# Pairing a minibinder with the strands of a DUF4422 protein

The binder covered a largely hydrophobic surface on a bacterial DUF4422 domain-containing protein, formed by two β-strands and the loops and helices beside them. The 69-residue minibinder paired a strand of its own with each target strand and laid its first helix over the side chains between them.

Target sequence: MDGWDIITTPLNDVRRIGGFSNLKQHWDADEHLRLNDLRHMYDILCERHPDYKTDADAVLNGRTAAFCNMFIMRKEIFFEYNEWLFPLLDGFAMTTDFSKMDMQTTRAVGHLSERLLNIFIAHK

Starting binder sequence: SEAEHQRRLAEMRQLGIDILRALGLDPSDYEIVVLSVRPPKEIRAQFDDGASIVFDLDAGRIVEVKPPN

Modelled complex:
């Protein structure tokens, strides 16, 4: 089984949309997102999955991402994605200061998941 | 309403099934993940050899092809 099929929305170019140089700058420009949350997730990802570091750097320093309203994966790939994704999100949530958790932090998890999807796809 | 939201989610899942069938793929082999009830106008399908296509959902046809790596 050498092939896998992932179906997303088309890639968006953050330079064309908002003049941003890369996805990190695009994240940092959002008034509801904190750059430290992105850095925190990046650190967790690279610690737990060092083989993803190159893909994470390429995506986050790159100009394009799929910002999906839906995606489709072959079931075997979806299982692998969930096995990879949810421990990362749990690690982020467990190391975030719950005494200061608010709606903005809750929104960050969804936005982190969106970038993590793009990193997962890039690694495959 | 909850009923309307569930109806829109079901429509998005059916769209995913229709996309898979249009691409010649068996829907029973796939998981369709709906993140919003706003339907996309285009989709991008990627294969493990680097090939990809962009499909225009309104026109029902392929509008971009990237060859294998």
């Amino acid at each position: 089984m050498d092939g896998w099929d992932i179906i997303t929305t088309p890639l968006n170019d953050v330079r064309r949309i908002g003049g941003f140089s890369n996805l990190k700058q695009h994240w940092d420009a959002d008034e509801h997102l904190r750059l430290n949350d992105l850095r925190h997730m990046y650190d967790i990802l690279c610690e737990r999955h060092p083989d993803y570091k190159t893909d994470a750097d390429a995506v986050l320093n790159g100009r394009t991402a799929a910002f999906c309203n839906m995606f489709i994966m072959r079931k075997e790939i979806f299982f692998e994605y969930n096995e990879w994704l949810f421990p990362l999100l749990d690690g982020f949530a467990m190391t975030t200061d719950f005494s200061k958790m608010d709606m903005q932090t809750t929104r960050a998890v969804g936005h982190l998941s969106e970038r993590l999807l793009n990193i997962f796809i890039a690694h495959k | 309403s909850e009923a309307e939201h569930q109806r829109r989610l079901a429509e998005m899942r059916q769209l995913g099934i229709d996309i898979l069938r249009a691409l010649g793929l068996d829907p029973s082999d796939y998981e369709i993940v709906v993140l919003s009830v706003r339907p996309p106008k285009e989709i991008r399908a990627q294969f493990d050899d680097g090939a990809s296509i962009v499909f225009d959902l309104d026109a029902g046809r392929i509008v971009e092809v990237k060859p294998p790596n």

All structures and binding outcomes described here were computed, and none was tested by experiment. Each variant was compared with the parent sequence, meaning the best design up to that point.

## The paired strands

The first variant combined D29→S, I32→V and V33→A, in and just before the binder's first strand, and was predicted to weaken binding. The backbone hydrogen bonds survived, and V32 still touched target I72. V33, however, had reached target F71 and F78, whereas alanine reached only F71. Reduced hydrophobic coverage was a plausible cause, although no mutation was tested alone.

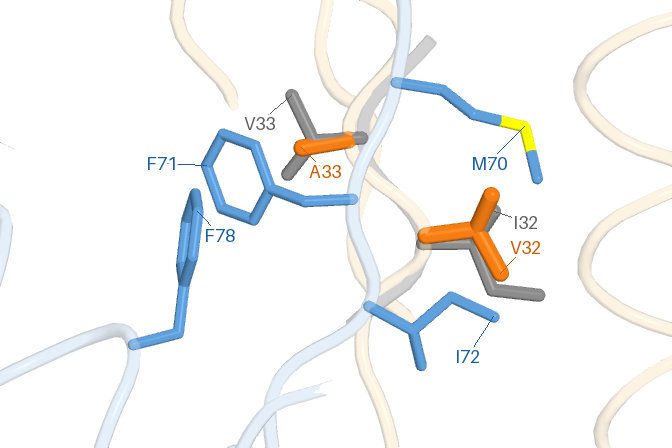
Binder V33→A and I32→V are shown near target F71, I72 and F78, with old side chains gray, new ones orange and target residues blue. Throughout, dashed lines are the polar contacts of just the one model drawn; the text follows the consensus of the predictions, so the two can differ.

Together, H5→Y, A22→M and E42→L were predicted to be neutral. Neither helix position, 5 or 22, made steady contact with the target before or after. On the second strand, leucine rested against target P10 as glutamate had.

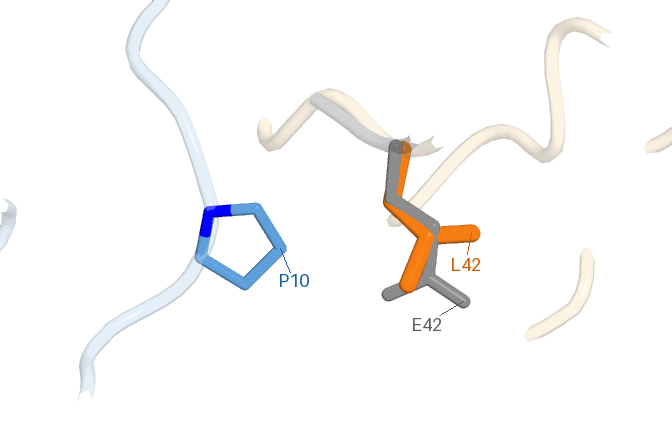
Binder E42→L is shown beside target P10.

The combination of R38→Q in a loop with E42→D and Q46→I on the second strand was predicted to strengthen binding, and it became the parent sequence. Binder positions 38 and 42 kept their contacts. I46 retained the backbone bond to target I6, added one to target D5 and leaned against I6, while binder R44 and D48 gained hydrogen bonds to target T8 and G3. Isoleucine favors extended backbones and may have steadied this pairing.

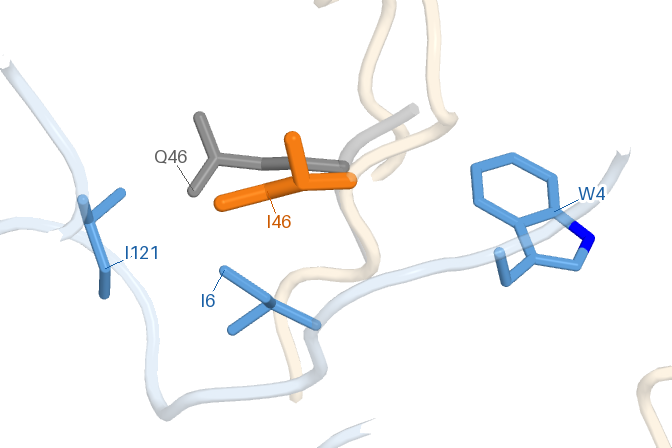
Binder Q46→I is shown with target W4, I6 and I121.

## The strand ends and adjoining loops

A variant carrying Y30→F, P40→S and R44→N was predicted to bind far more weakly. Lacking the hydroxyl, F30 on the first strand lost hydrogen bonds to target R74 and the backbone of target W4. In the loop, S40 only grazed target N69, where proline had covered both N69 and M70. N44 gave up hydrogen bonds to target T8 and contact with L11, touching P10 instead. Any of these losses could have mattered.

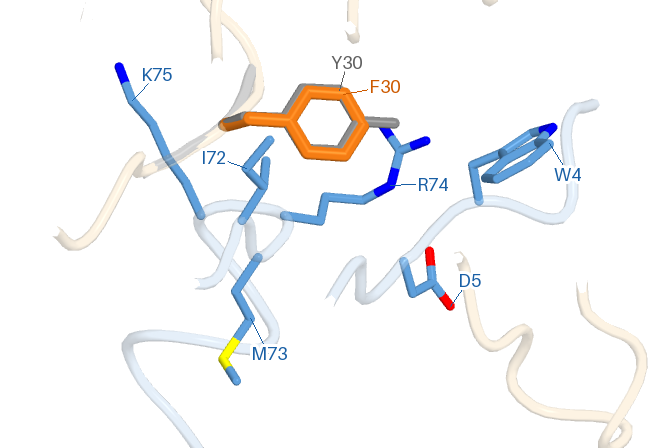
Binder Y30→F is shown among target W4, I72, M73 and R74.

For M12→H, L35→H and R44→N, the predicted effect was strongly negative. No reliable bound arrangement emerged, so new contacts could not be read. In the parent sequence, helix residue M12 had met target M70, and loop residue L35 had covered target C68, N69 and F71. Polar histidines may have suited these sites poorly, and R44→N, shared with the previous variant, was also suspect.

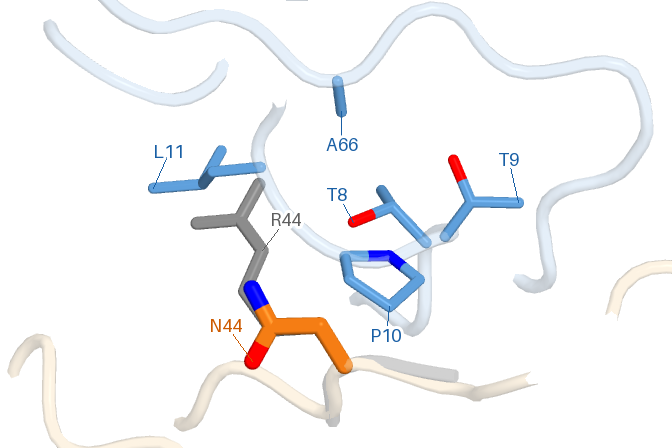
Binder R44→N is shown near target T8, P10 and L11.

Introducing S28→E, L35→I and F47→R was predicted to be beneficial, and all three were carried forward. Loop residues E28 and I35 kept their predecessors' contacts. On the second strand, R47 stayed against target W4 and touched M1 in place of G3. Binder D48 shifted its backbone bond from target G3 to D5, bringing like charges together. These contacts did not clearly explain the gain.

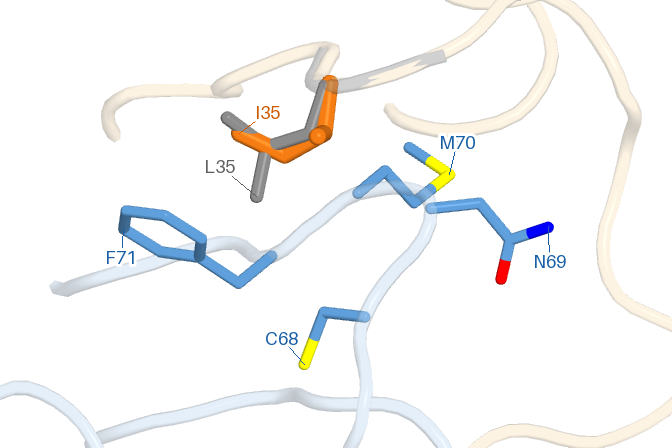
Binder L35→I is shown with target C68, N69 and F71.

The single mutation D48→L, in the loop after the second strand, was predicted to strengthen binding and entered the parent sequence. Leucine preserved the backbone bond to target D5, removed the negative charge beside it, and settled against target D5, I77 and K124. Both relief of repulsion and added nonpolar contact probably helped.

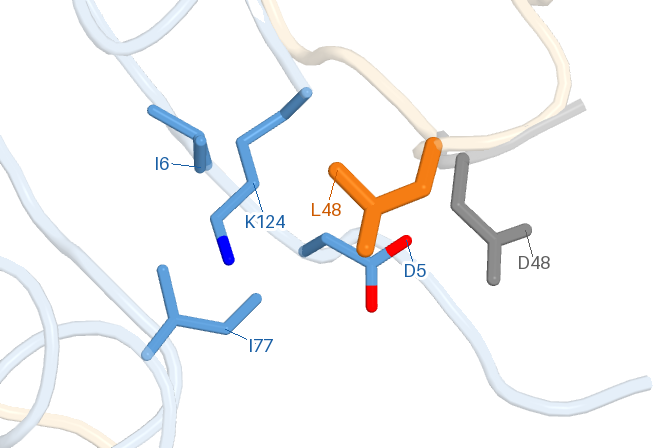
Binder D48→L is shown among target D5, I77 and K124.

## The helix and the neighboring strands

With L20→Q, E31→K and V34→A, the design was predicted to bind more weakly. Q20 on the helix still met target I72, K31 on the first strand added target F79 to its contacts, and position 34 remained peripheral. Lost contacts therefore offered no explanation, though placing a polar amide against hydrophobic I72 may have been costly.

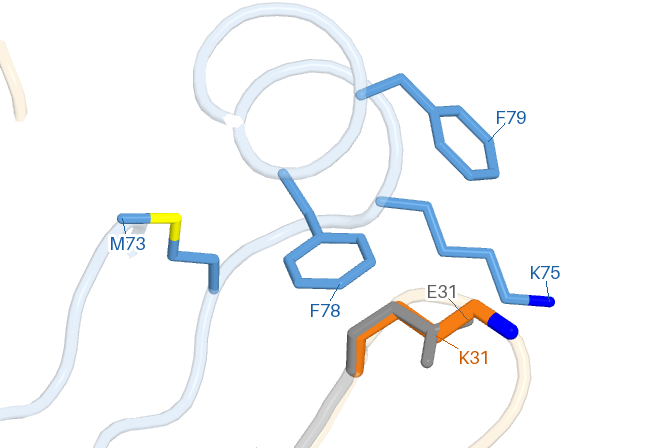
Binder E31→K is shown with target K75, F78 and F79.

On its own, L15→A in the helix was predicted to be neutral. Leucine had only brushed target M70, so there was apparently little to lose. Alanine made no lasting contact, while binder I19 and L23 gained contact with target I7.

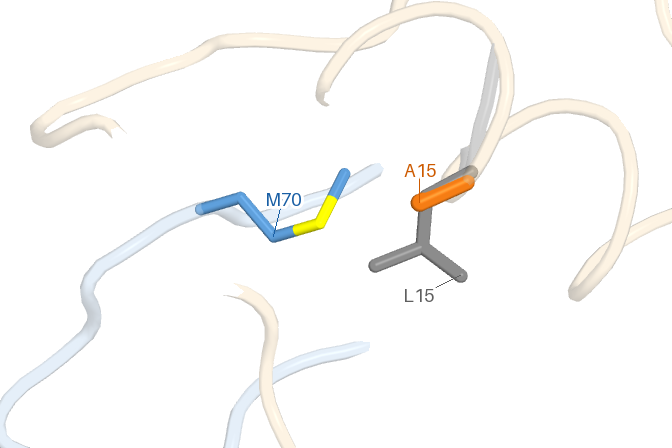
Binder L15→A is shown near target M70.

Likewise tested alone, R47→K was predicted to leave binding essentially unchanged. Both long, positively charged side chains lay against target G3 and W4, suggesting that arginine's guanidinium group was dispensable.

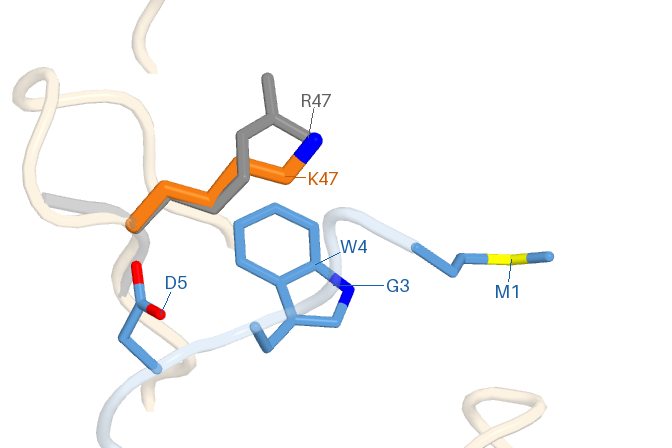
Binder R47→K is shown beside target G3 and W4.

## The second strand and the target's N-terminal segment

The set I35→L, D42→R and I46→Q was predicted to be strongly deleterious. The binder could not be placed reliably, leaving the fate of its contacts unknown. L35 and Q46 had both been compatible with the starting complex, which cast suspicion on arginine at position 42, beside target P10. The two reversions could also have contributed in this altered background.

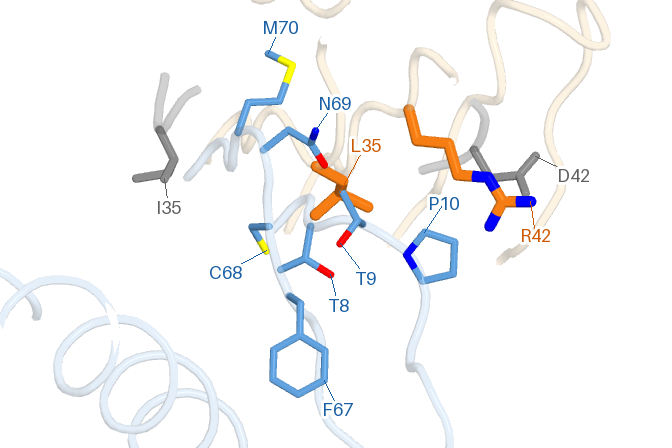
Binder I35→L and D42→R are shown near target P10, C68 and N69, with the variant superimposed on the parent sequence's pose.

Combining E31→L, I46→F and R47→V was predicted to weaken binding greatly. L31 kept the existing contacts, F46 retained its backbone bonds and reached target I6, T8 and I121, and V47 held target W4 but lost G3. The contacts did not account for so large a decline, a reminder that touching more residues need not improve an interface.

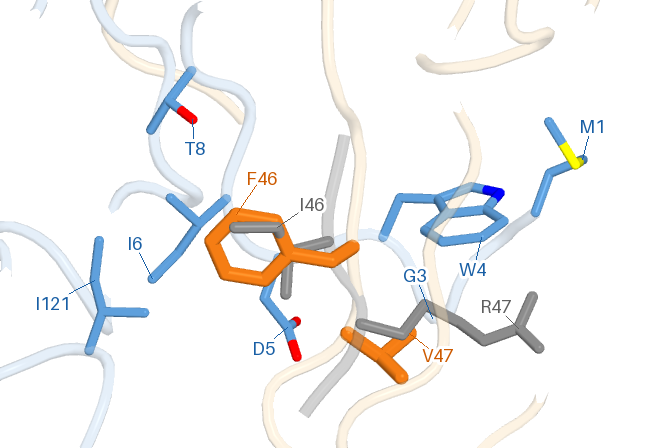
Binder I46→F and R47→V are shown with target W4, I6, T8 and I121.

The predicted effect of P40→R, I46→R and L48→H was strongly negative. R40 left target M70 for T9 and N69, hydrogen bonding to the latter. R46 lost its backbone bond to target D5, and H48 lost target I77 and only skimmed D5 and K124. Replacing nonpolar side chains with polar ones probably loosened the end of this strand.

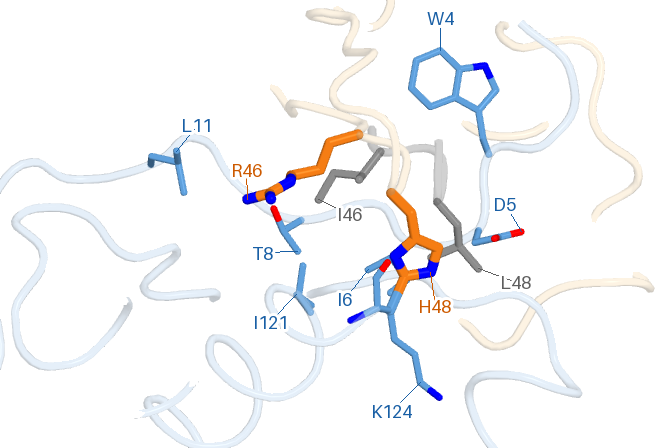
Binder I46→R and L48→H are shown near target D5, I6 and K124.

## Around target W4 and R74

A51→K, on the binder's third strand, was predicted to be neutral. Lysine lay against target W4, which alanine had scarcely reached. The cost of ordering a flexible side chain may have offset that contact.

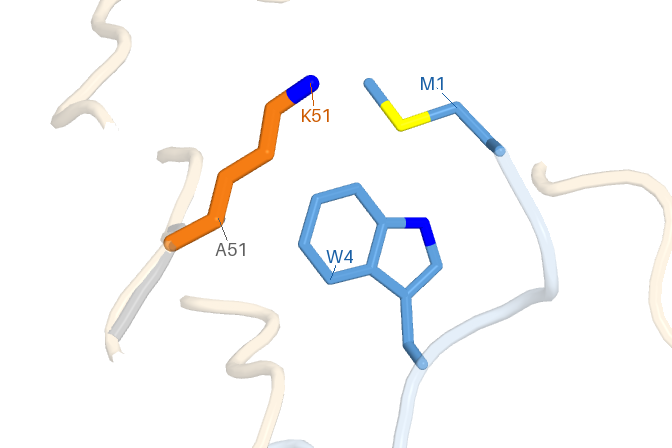
Binder A51→K is shown with target M1 and W4.

A variant with L23→V, Y30→D and E31→K was predicted to bind much more weakly. It yielded no dependable complex. In the parent sequence, helix residue L23 had touched target W4, while Y30 had bonded to the W4 backbone and covered target I72, M73 and R74. A short, charged aspartate seemed unlikely to replace that ring, although the other mutations may have shared responsibility.

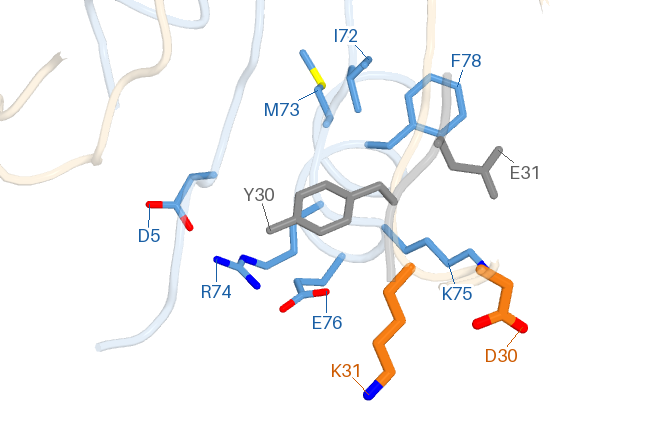
Binder E31→K and Y30→D are shown near target I72, R74 and K75, with the variant superimposed on the parent sequence's pose.

Together, D29→E, I32→V and Q38→N were predicted to have little effect. Binder loop positions 29 and 38 still bonded to target K75 and N69 through their backbones, which probably explained their tolerance, and V32 still met target I72. In hindsight, this made I32→V a less likely cause of the first variant's decline.

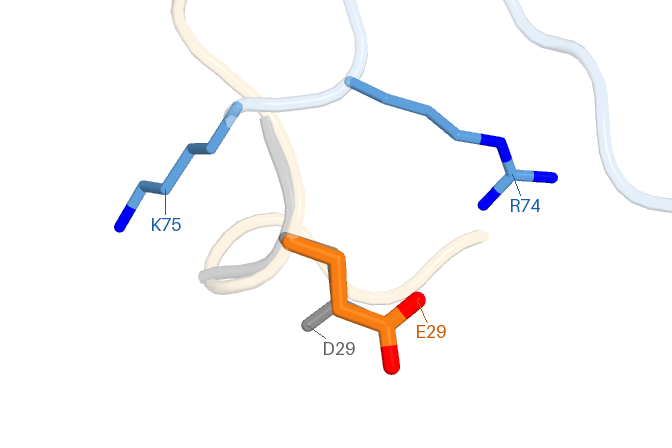
Binder D29→E is shown beside target R74 and K75.

## The whole interface

The best design carried S28→E, L35→I, R38→Q, E42→D, Q46→I, F47→R and D48→L, and was predicted to bind far more tightly than the starting design.

Final binder sequence: SEAEHQRRLAEMRQLGIDILRALGLDPEDYEIVVISVQPPKDIRAIRLDGASIVFDLDAGRIVEVKPPN

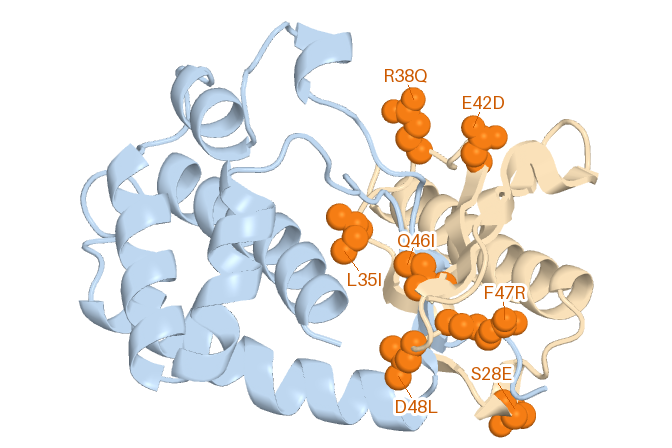
The final complex is shown with the target pale blue, the binder pale orange and the side chains that differ from the start as orange spheres.

The predictions favored backbone pairing along both target strands, through binder residues 29 to 36 and 44 to 46, supported by nonpolar side chains. These included binder M12 and P40 against target M70, L20 against target I72, and V33 and I35 against target F71. Tyrosine at binder position 30 supplied both a ring and a hydrogen bond. The clearest single preference was for leucine over aspartate at position 48, beside target D5 and I77.

Evidence from combined mutations also favored keeping binder E31 near the positive charge of target K75, the long R44 side chain near target L11, and β-branched I46. Binder positions 29, 38 and 47 tolerated conservative changes. The predictions disfavored variants that shortened V33, replaced Y30, put arginine at 42 or phenylalanine at 46, or introduced polar groups at the hydrophobic contacts, although none of those changes was tested in isolation.